# Minibinder substitutions against an Actinomycetota response regulatory domain-containing protein

Target sequence: MTTAAKPIIIVYSDDSSVRSAIVAALGKRVAADMPEHQIQEFATGPALRAFVDRKSASGALRADLFILDGEAVPEGGMGIARQLKDEVFNCPPVLLITGRREDAWLAAWSRAEASVIHPIDPFTLANTVADLLRTQTTASIR

Starting binder sequence: SSSFEEAKEEYEELLRLVEEKWKIVTEELEEIKKSGKDKALYIEKLRLYYRYKYAYMALKDMEKKGEFDLEELRGIKRYVNRR

The predicted pose of the binder on its target:
């Protein structure tokens, strides 16, 4: 059974133009068969960590996907991904945006579920996000 | 006398390098913070701090597994030494 709640997508980068490009790429829906989503943007690692630490009254994190800029300054998204995977129970999927192909080892080390490369291709990003959200929905229905 | 011994030696050398670099940049950050000047330099050093922290964590994961992969080690080394 589908839930009524919109997916919550977390977007992290210190660069507002990167965040805007992500938001524009995702639109209202990532695919025709996907629900409309909500975006919450964060510009700093401390702000994102504070959000993650302030869970709901039930103790659940209210996020369905993290999109983290691996090129963010001063704290890159790969390290934040690793912290999330280490510290958050049943951590939602993490999508990294990498700046270099040779950083594949770092993305793997972070345990992010997917990565795409800068500059952002809107179709690649939207399709990747859709795939990640579908995987979570399919596992839940089973 | 194997690729394992070669990888372990490269691991040990890289770990010493990363620990030293991380220690130095940590000290530099404290000095810049005390002066209260040069925000751009502070941000640059903070980028390096996280670079070395993540390299250290990746090396410790490898040590915990007891498996030393030469390709991964060389990837970490390139990352540590990038401009």
């Amino acid at each position: 059974m589908t839930t009524a709640a919109k997916p919550i997508i977390i977007v992290y980068s210190d660069d507002s133009s990167v965040r805007s490009a992500i938001v524009a790429a995702l639109g209202k829906r990532v695919a025709a068969d996907m629900p409309e989503h909500q975006i919450q943007e964060f510009a700093t690692g401390p702000a994102l960590r504070a959000f993650v630490d302030r869970k709901s009254a039930s103790g659940a994190l209210r996020a369905d996907l993290f999109i983290l800029d691996g090129e963010a300054v001063p704290e890159g998204g790969m390290g934040i991904a690793r912290q999330l995977k280490d510290e958050v129970f049943n951590c939602p999927p993490v999508l990294l945006i990498t700046g270099r192909r040779e950083d594949a080892w770092l993305a793997a080390w972070s345990r992010a579920e997917a990565s795409v490369i800068h500059p952002i291709d809107p179709f690649t990003l939207a399709n990747t996000v859709a795939d990640l959200l579908r995987t979570q929905t399919t596992a839940s229905i089973r | 006398s194997s690729s394992f011994e070669e990888a372990k030696e490269e691991y040990e050398e890289l770990l010493r390098l990363v620990e030293e670099k991380w220690k130095i940049v940590t000290e530099e950050l404290e000095e810049i913070k005390k002066s209260g000047k040069d925000k751009a330099l502070y941000i640059e050093k903070l980028r390096l701090y996280y670079r070395y922290k993540y390299a250290y964590m990746a090396l410790k994961d490898m040590e915990k597994k007891g498996e030393f992969d030469l390709e991964e080690l060389r990837g970490i080394k390139r990352y540590v030494n990038r401009r």

All structures and binding effects here are computed, and confirming them would take experiments.

## Ala58Lys and Arg83Leu

Binder Ala58, in helix 2, rests against target Trp109; the binder's terminal Arg83 has no steady contact. What happens to binding in this candidate?

Prediction: It likely drops sharply. No reliable pose emerges, perhaps because lysine is too long and charged for alanine's place beside the tryptophan.

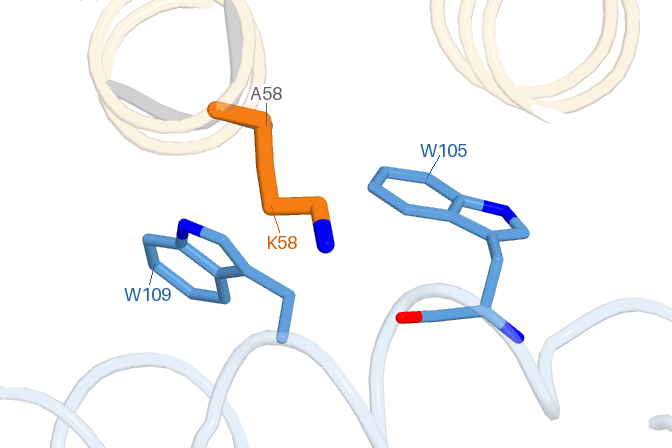
Ala58Lys overlaid on the earlier pose, with the old side chain gray, the new one orange and target Trp105 and Trp109 blue. Each close-up shows one of several predicted models, with close polar atoms joined by dashes; the text counts only contacts that most of the models share.

## Leu46Ile and Arg47His

In binder helix 2, Leu46 touches target Pro74 and Arg47 touches target Val73. What's the binding verdict?

Prediction: Unfavorable, with weaker binding. Both new residues keep the same partners, so the contacts do not explain the loss.

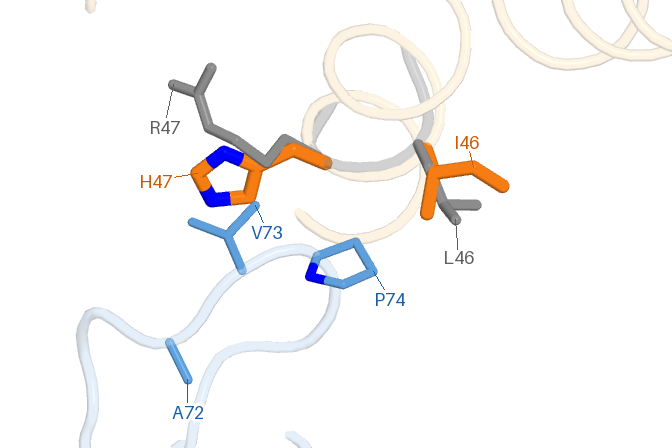
Leu46Ile and Arg47His beside target Val73 and Pro74.

## Leu46Ile, Tyr54Trp and Arg82Tyr

Binder Leu46 meets target Pro74, and Tyr54, in helix 2, meets target Gly79 and Trp109. The binder's loop residue Arg82 forms a salt bridge with target Asp103. True or false: this candidate binds less tightly than the working design.

Prediction: True, much less tightly. Its placement is uncertain; extra bulk at 54 or the missing charge at 82 could contribute.

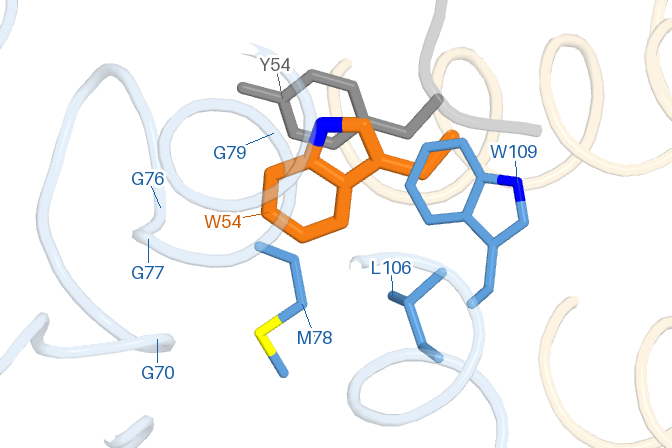
Tyr54Trp near target Met78, Gly79 and Trp109.

## Ile76Met and Arg82Phe

Binder Ile76, in helix 3, touches target Trp105, while binder Arg82 lies against target Arg100 and pairs with Asp103. Do these substitutions make binding less effective?

Prediction: Yes, far less. Methionine keeps the Trp105 contact and phenylalanine touches Arg100, but the salt bridge disappears, a plausible cost.

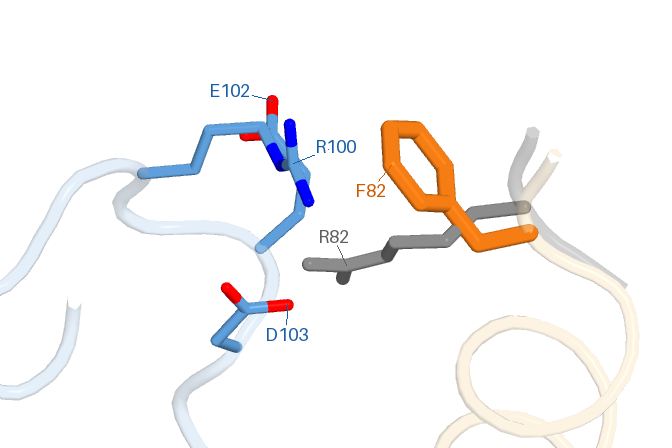
Arg82Phe near target Arg100 and Asp103.

## Lys53Gly, Met57Tyr and Ile76Lys

In binder helix 2, Lys53 grazes target Gln83 and Met57 touches target Trp109. Binder Ile76 meets target Trp105. What happens to binding?

Prediction: It likely falls steeply, with no dependable pose. Glycine may destabilize the helix, while tyrosine and lysine may fit poorly against the tryptophans.

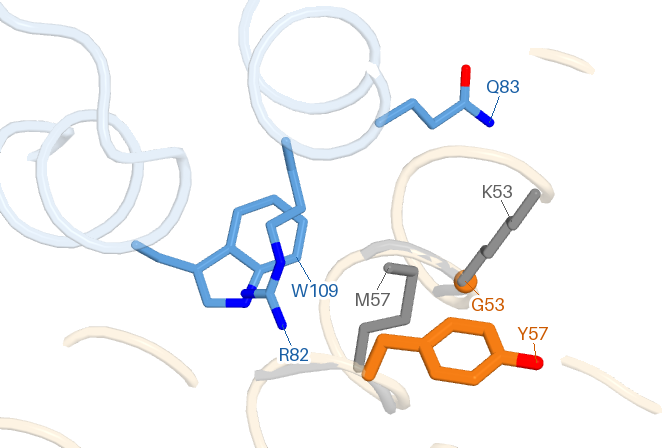
Met57Tyr and Lys53Gly overlaid on the earlier pose, near target Gln83 and Trp109.

## Tyr54Met and Ala58Asp

Binder Tyr54 and Ala58 both contact target Trp109, and the tyrosine also reaches target Gly79. What's the verdict?

Prediction: Unfavorable, with much weaker binding. No clear arrangement emerges. Like lysine earlier, aspartate may put charge where a small nonpolar group fits.

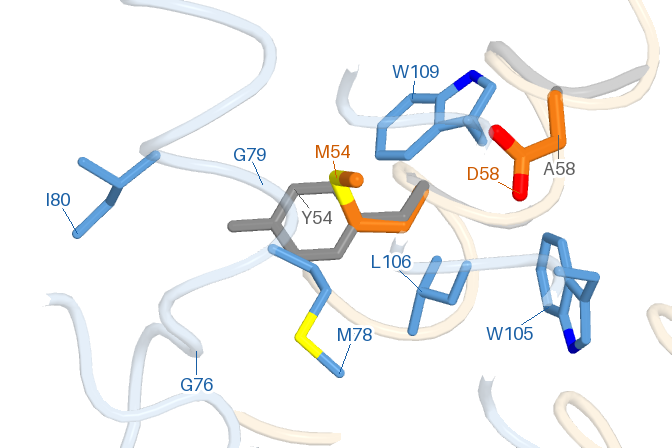
Tyr54Met and Ala58Asp overlaid on the earlier pose, near target Gly79 and Trp109.

## Leu46His, Arg47Val and Asp61Trp

Binder Leu46 and Arg47 touch target Pro74 and Val73, respectively. Asp61, in binder helix 2, makes a salt bridge with target Arg82 and a hydrogen bond to Trp109. True or false: this candidate binds less tightly.

Prediction: True, by a wide margin. His46 and Val47 touch Pro74, and binder Tyr54 gains target Glu75. Trp61 lies against aspartate's former partners without either polar bond, which probably hurts.

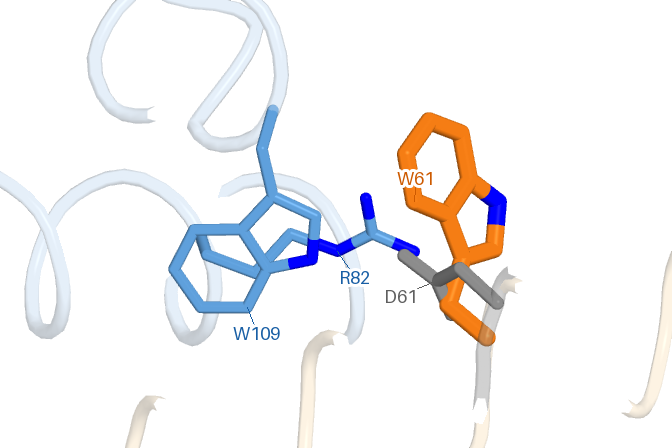
Asp61Trp beside target Arg82 and Trp109.

## Arg47Ser and Gly75Ala

Binder Arg47 touches target Val73, and Gly75, in binder helix 3, only brushes target Trp105. Does this pair make binding less effective?

Prediction: No, more effective. Ser47 meets target Pro74, and Ala75 settles against Trp105. Alanine's methyl may improve packing and steady the helix, though neither substitution is tested alone. Both enter the working design, until now the starting sequence.

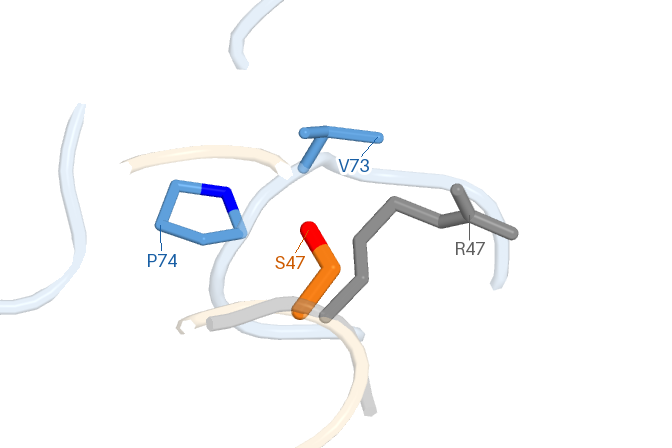
Arg47Ser beside target Val73 and Pro74.

## Ala58Glu and Ala75Lys

Binder Ala58 and Ala75 rest on target Trp109 and Trp105, respectively. What happens to binding?

Prediction: It likely goes far down. The binder cannot be placed reliably, suggesting that at least one site has little tolerance for a long, charged side chain.

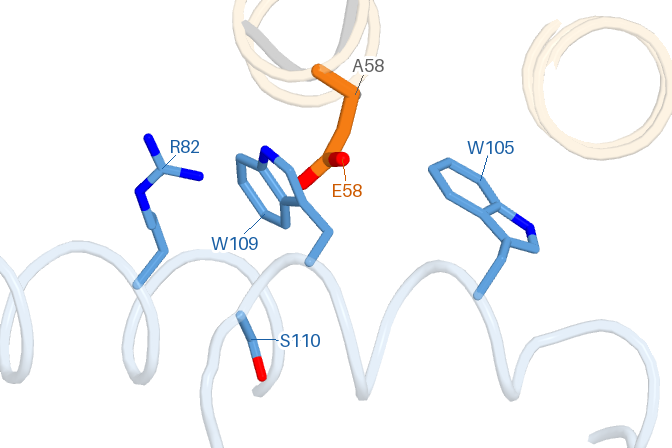
Ala58Glu overlaid on the earlier pose, near target Trp105 and Trp109.

## Tyr50Leu and Arg82Lys

Tyr50, in binder helix 2, touches target Glu75; binder Arg82 contacts target Arg100 and Asp103. What's the binding verdict?

Prediction: Strongly unfavorable. Leu50 keeps Glu75 and binder Ala58 gains target Trp105, but Lys82 finds no lasting partner. Positive charge alone seems insufficient to preserve the salt bridge.

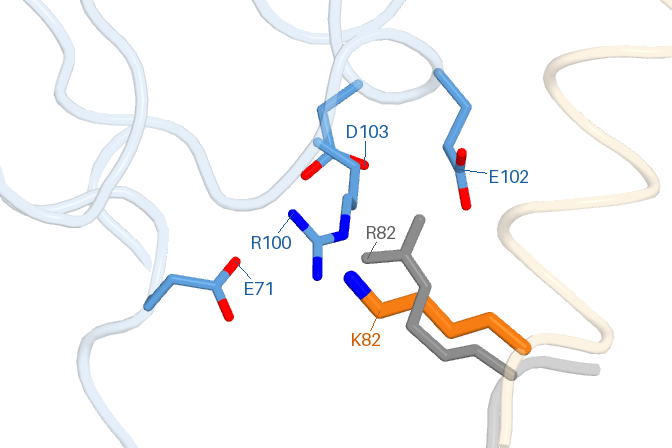
Arg82Lys near target Arg100 and Asp103.

## Tyr50Phe, Glu72Gly and Arg78Glu

Binder Tyr50 touches target Glu75. In binder helix 3, Glu72 skims target Trp105 and Arg78 has no steady partner. True or false: this candidate binds less tightly.

Prediction: False; it binds more tightly. Phe50 touches target Pro74 and Glu75, Gly72 still skims Trp105, and Glu78 forms a salt bridge with target Arg100 despite nearby Asp103. Binder Tyr54 gains hydrogen bonds to target Glu75 and Gln83, while binder Tyr79 loses Trp105. The new packing and polar bonds may both help. All three substitutions join the working design.

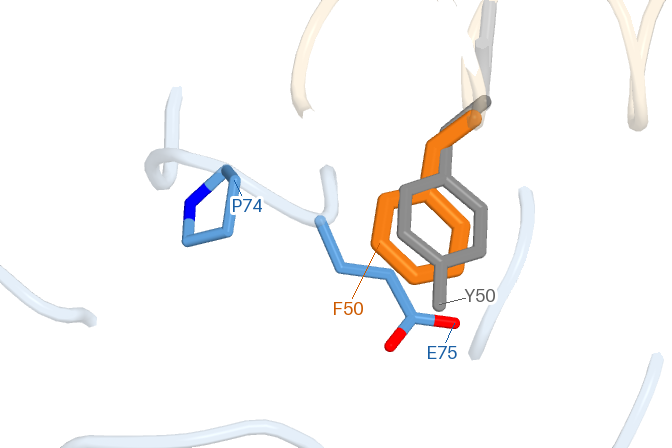
Tyr50Phe beside target Pro74 and Glu75.

## Lys53Ser and Tyr54Ile

Binder Lys53 grazes target Gln83. Binder Tyr54 hydrogen-bonds to target Glu75 and Gln83 and lies against Gly79 and Trp109. Does this pair make binding less effective?

Prediction: No, about equally effective, and the working design stays. Ser53 has no steady contact, while Ile54 touches target Met78, Gly79 and Trp109. Nonpolar packing may offset the lost hydrogen bonds.

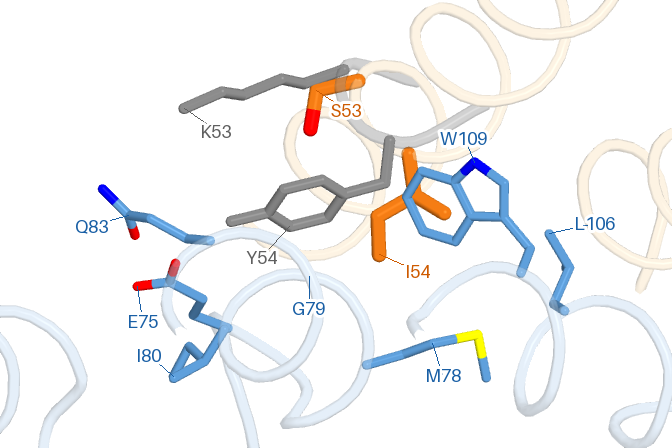
Tyr54Ile and Lys53Ser near target Met78, Gln83 and Trp109.

## Leu46Val and Ser47Asp

Binder Leu46 and Ser47 both touch target Pro74. What happens to binding?

Prediction: It likely goes down. Both replacements keep Pro74 and binder Ala58 gains target Trp105, but binder Phe50 loses Pro74 and Tyr54 stops packing against target Glu75. The cost may lie in these neighboring contacts.

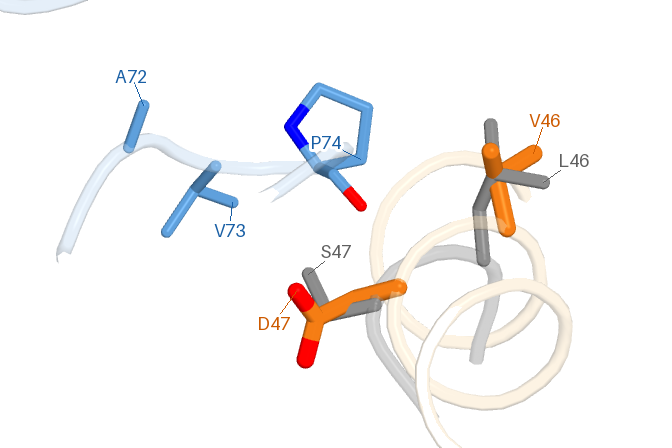
Leu46Val and Ser47Asp beside target Val73 and Pro74.

## Asp61Glu and Met62Gln

Binder Asp61 bonds with target Arg82 and Trp109, and its helix neighbor Met62 touches target Trp105. What's the verdict?

Prediction: Unfavorable, with weaker binding. These contacts survive, though binder Tyr54 loses its packing against target Glu75. Glutamate's extra length or glutamine's polarity may worsen the fit.

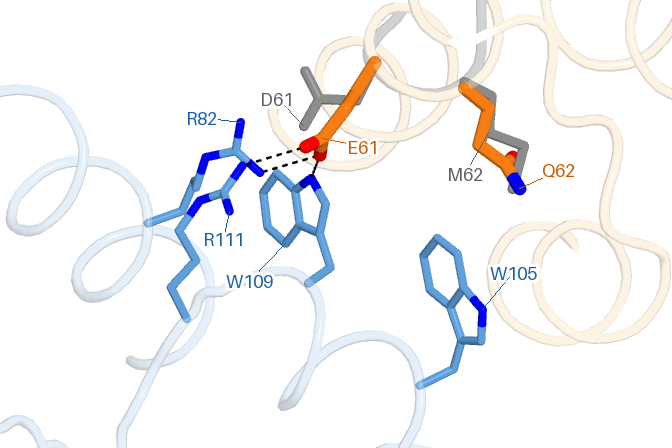
Asp61Glu and Met62Gln near target Arg82, Trp105 and Trp109.

## Leu17Glu and Glu78Arg

Leu17, in binder helix 1, has no steady target contact. Binder Glu78 pairs with target Arg100, close to Asp103. True or false: this candidate binds less tightly.

Prediction: False; it binds more tightly. Glu17 also lacks a partner, while the restored Arg78 forms a salt bridge with Asp103 and lies against the like-charged Arg100. The pose shifts: binder Ile43 gains target Thr44 and Pro46, binder Leu46 moves from target Pro74 to Pro46, and binder Phe50 leaves target Pro74 and Glu75. This repositioning may explain the gain. Both substitutions enter the working design.

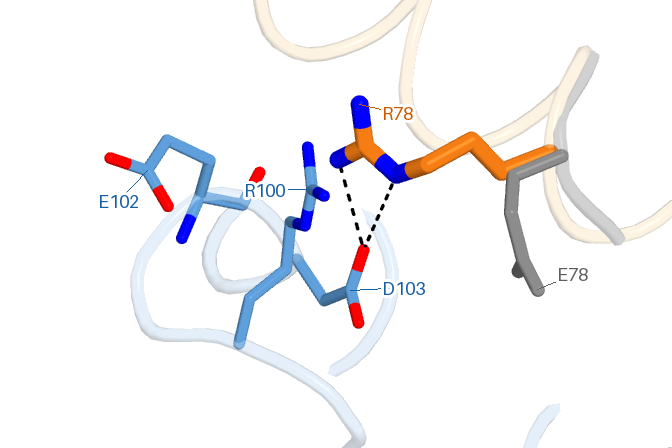
Glu78Arg near target Arg100 and Asp103, with the old binder overlaid on the new pose.

## Ile43Glu, Asp61Phe and Arg78Asp

Ile43, in binder helix 2, touches target Thr44 and Pro46. Binder Asp61 bonds with target Arg82 and Trp109, and binder Arg78 with target Asp103. Do these substitutions make binding less effective?

Prediction: Yes, far less. Glu43 loses contact, Phe61 packs without polar bonds, and Asp78 pairs with target Arg100. The pose moves, returning binder Leu46 and Phe50 to target Pro74. Losing the bonds at 61 is again a plausible contributor.

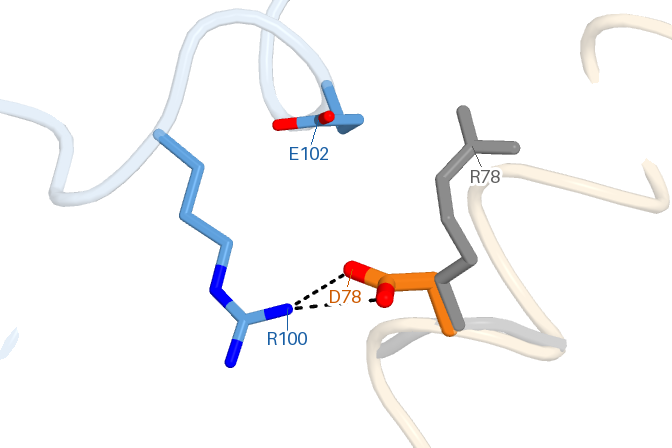
Arg78Asp near target Arg100 and Glu102, with the old binder overlaid on the new pose.

## Ala58Leu and Tyr79Val

Binder Ala58 rests on target Trp109. Tyr79, in binder helix 3, touches target Gly76 and Leu106 and hydrogen-bonds to the Gly79 backbone. What happens to binding?

Prediction: It likely drops greatly, with no trustworthy pose. Leucine may crowd Trp109, and valine lacks tyrosine's reach and hydroxyl.

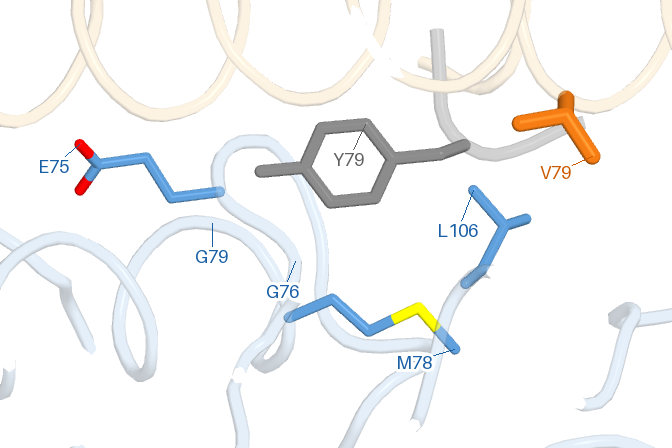
Tyr79Val near target Gly76, Gly79 and Leu106.

## What this target wants from a binder

The best design carries Leu17Glu, Arg47Ser, Tyr50Phe, Glu72Gly and Gly75Ala. It is predicted to bind far better than the start, through a confidently modelled interface.

Final sequence: SSSFEEAKEEYEELLREVEEKWKIVTEELEEIKKSGKDKALYIEKLSLYFRYKYAYMALKDMEKKGEFDLEGLRAIKRYVNRR

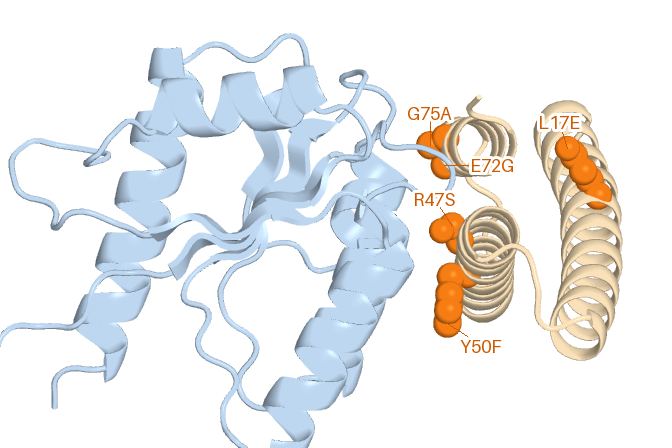
The final complex, with the target pale blue, the binder pale orange and side chains that differ from the start as orange spheres.

The predictions favor nonpolar cover for two target tryptophans: binder Tyr54, Met57 and a small Ala58 on Trp109, and binder Met62 and Ile76 on Trp105. Isoleucine appears tolerable at 54. Nearby, binder Tyr79 supplies a ring and a hydrogen bond to the target backbone. Further along the interface, binder Ile43 and Leu46 cover target Pro46, Phe50 meets target Arg49, and binder Ser47, Leu48 and Arg51 meet target Pro74.

They also favor salt bridges from binder Asp61 to target Arg82, binder Arg78 to target Asp103, and binder Arg82 to target Glu71, its partner in the final pose.

Because substitutions come in groups, individual preferences remain inferences. The predictions argue against bulk or charge at binder position 58, aromatic residues at 61, and replacing binder Leu46 or Arg82.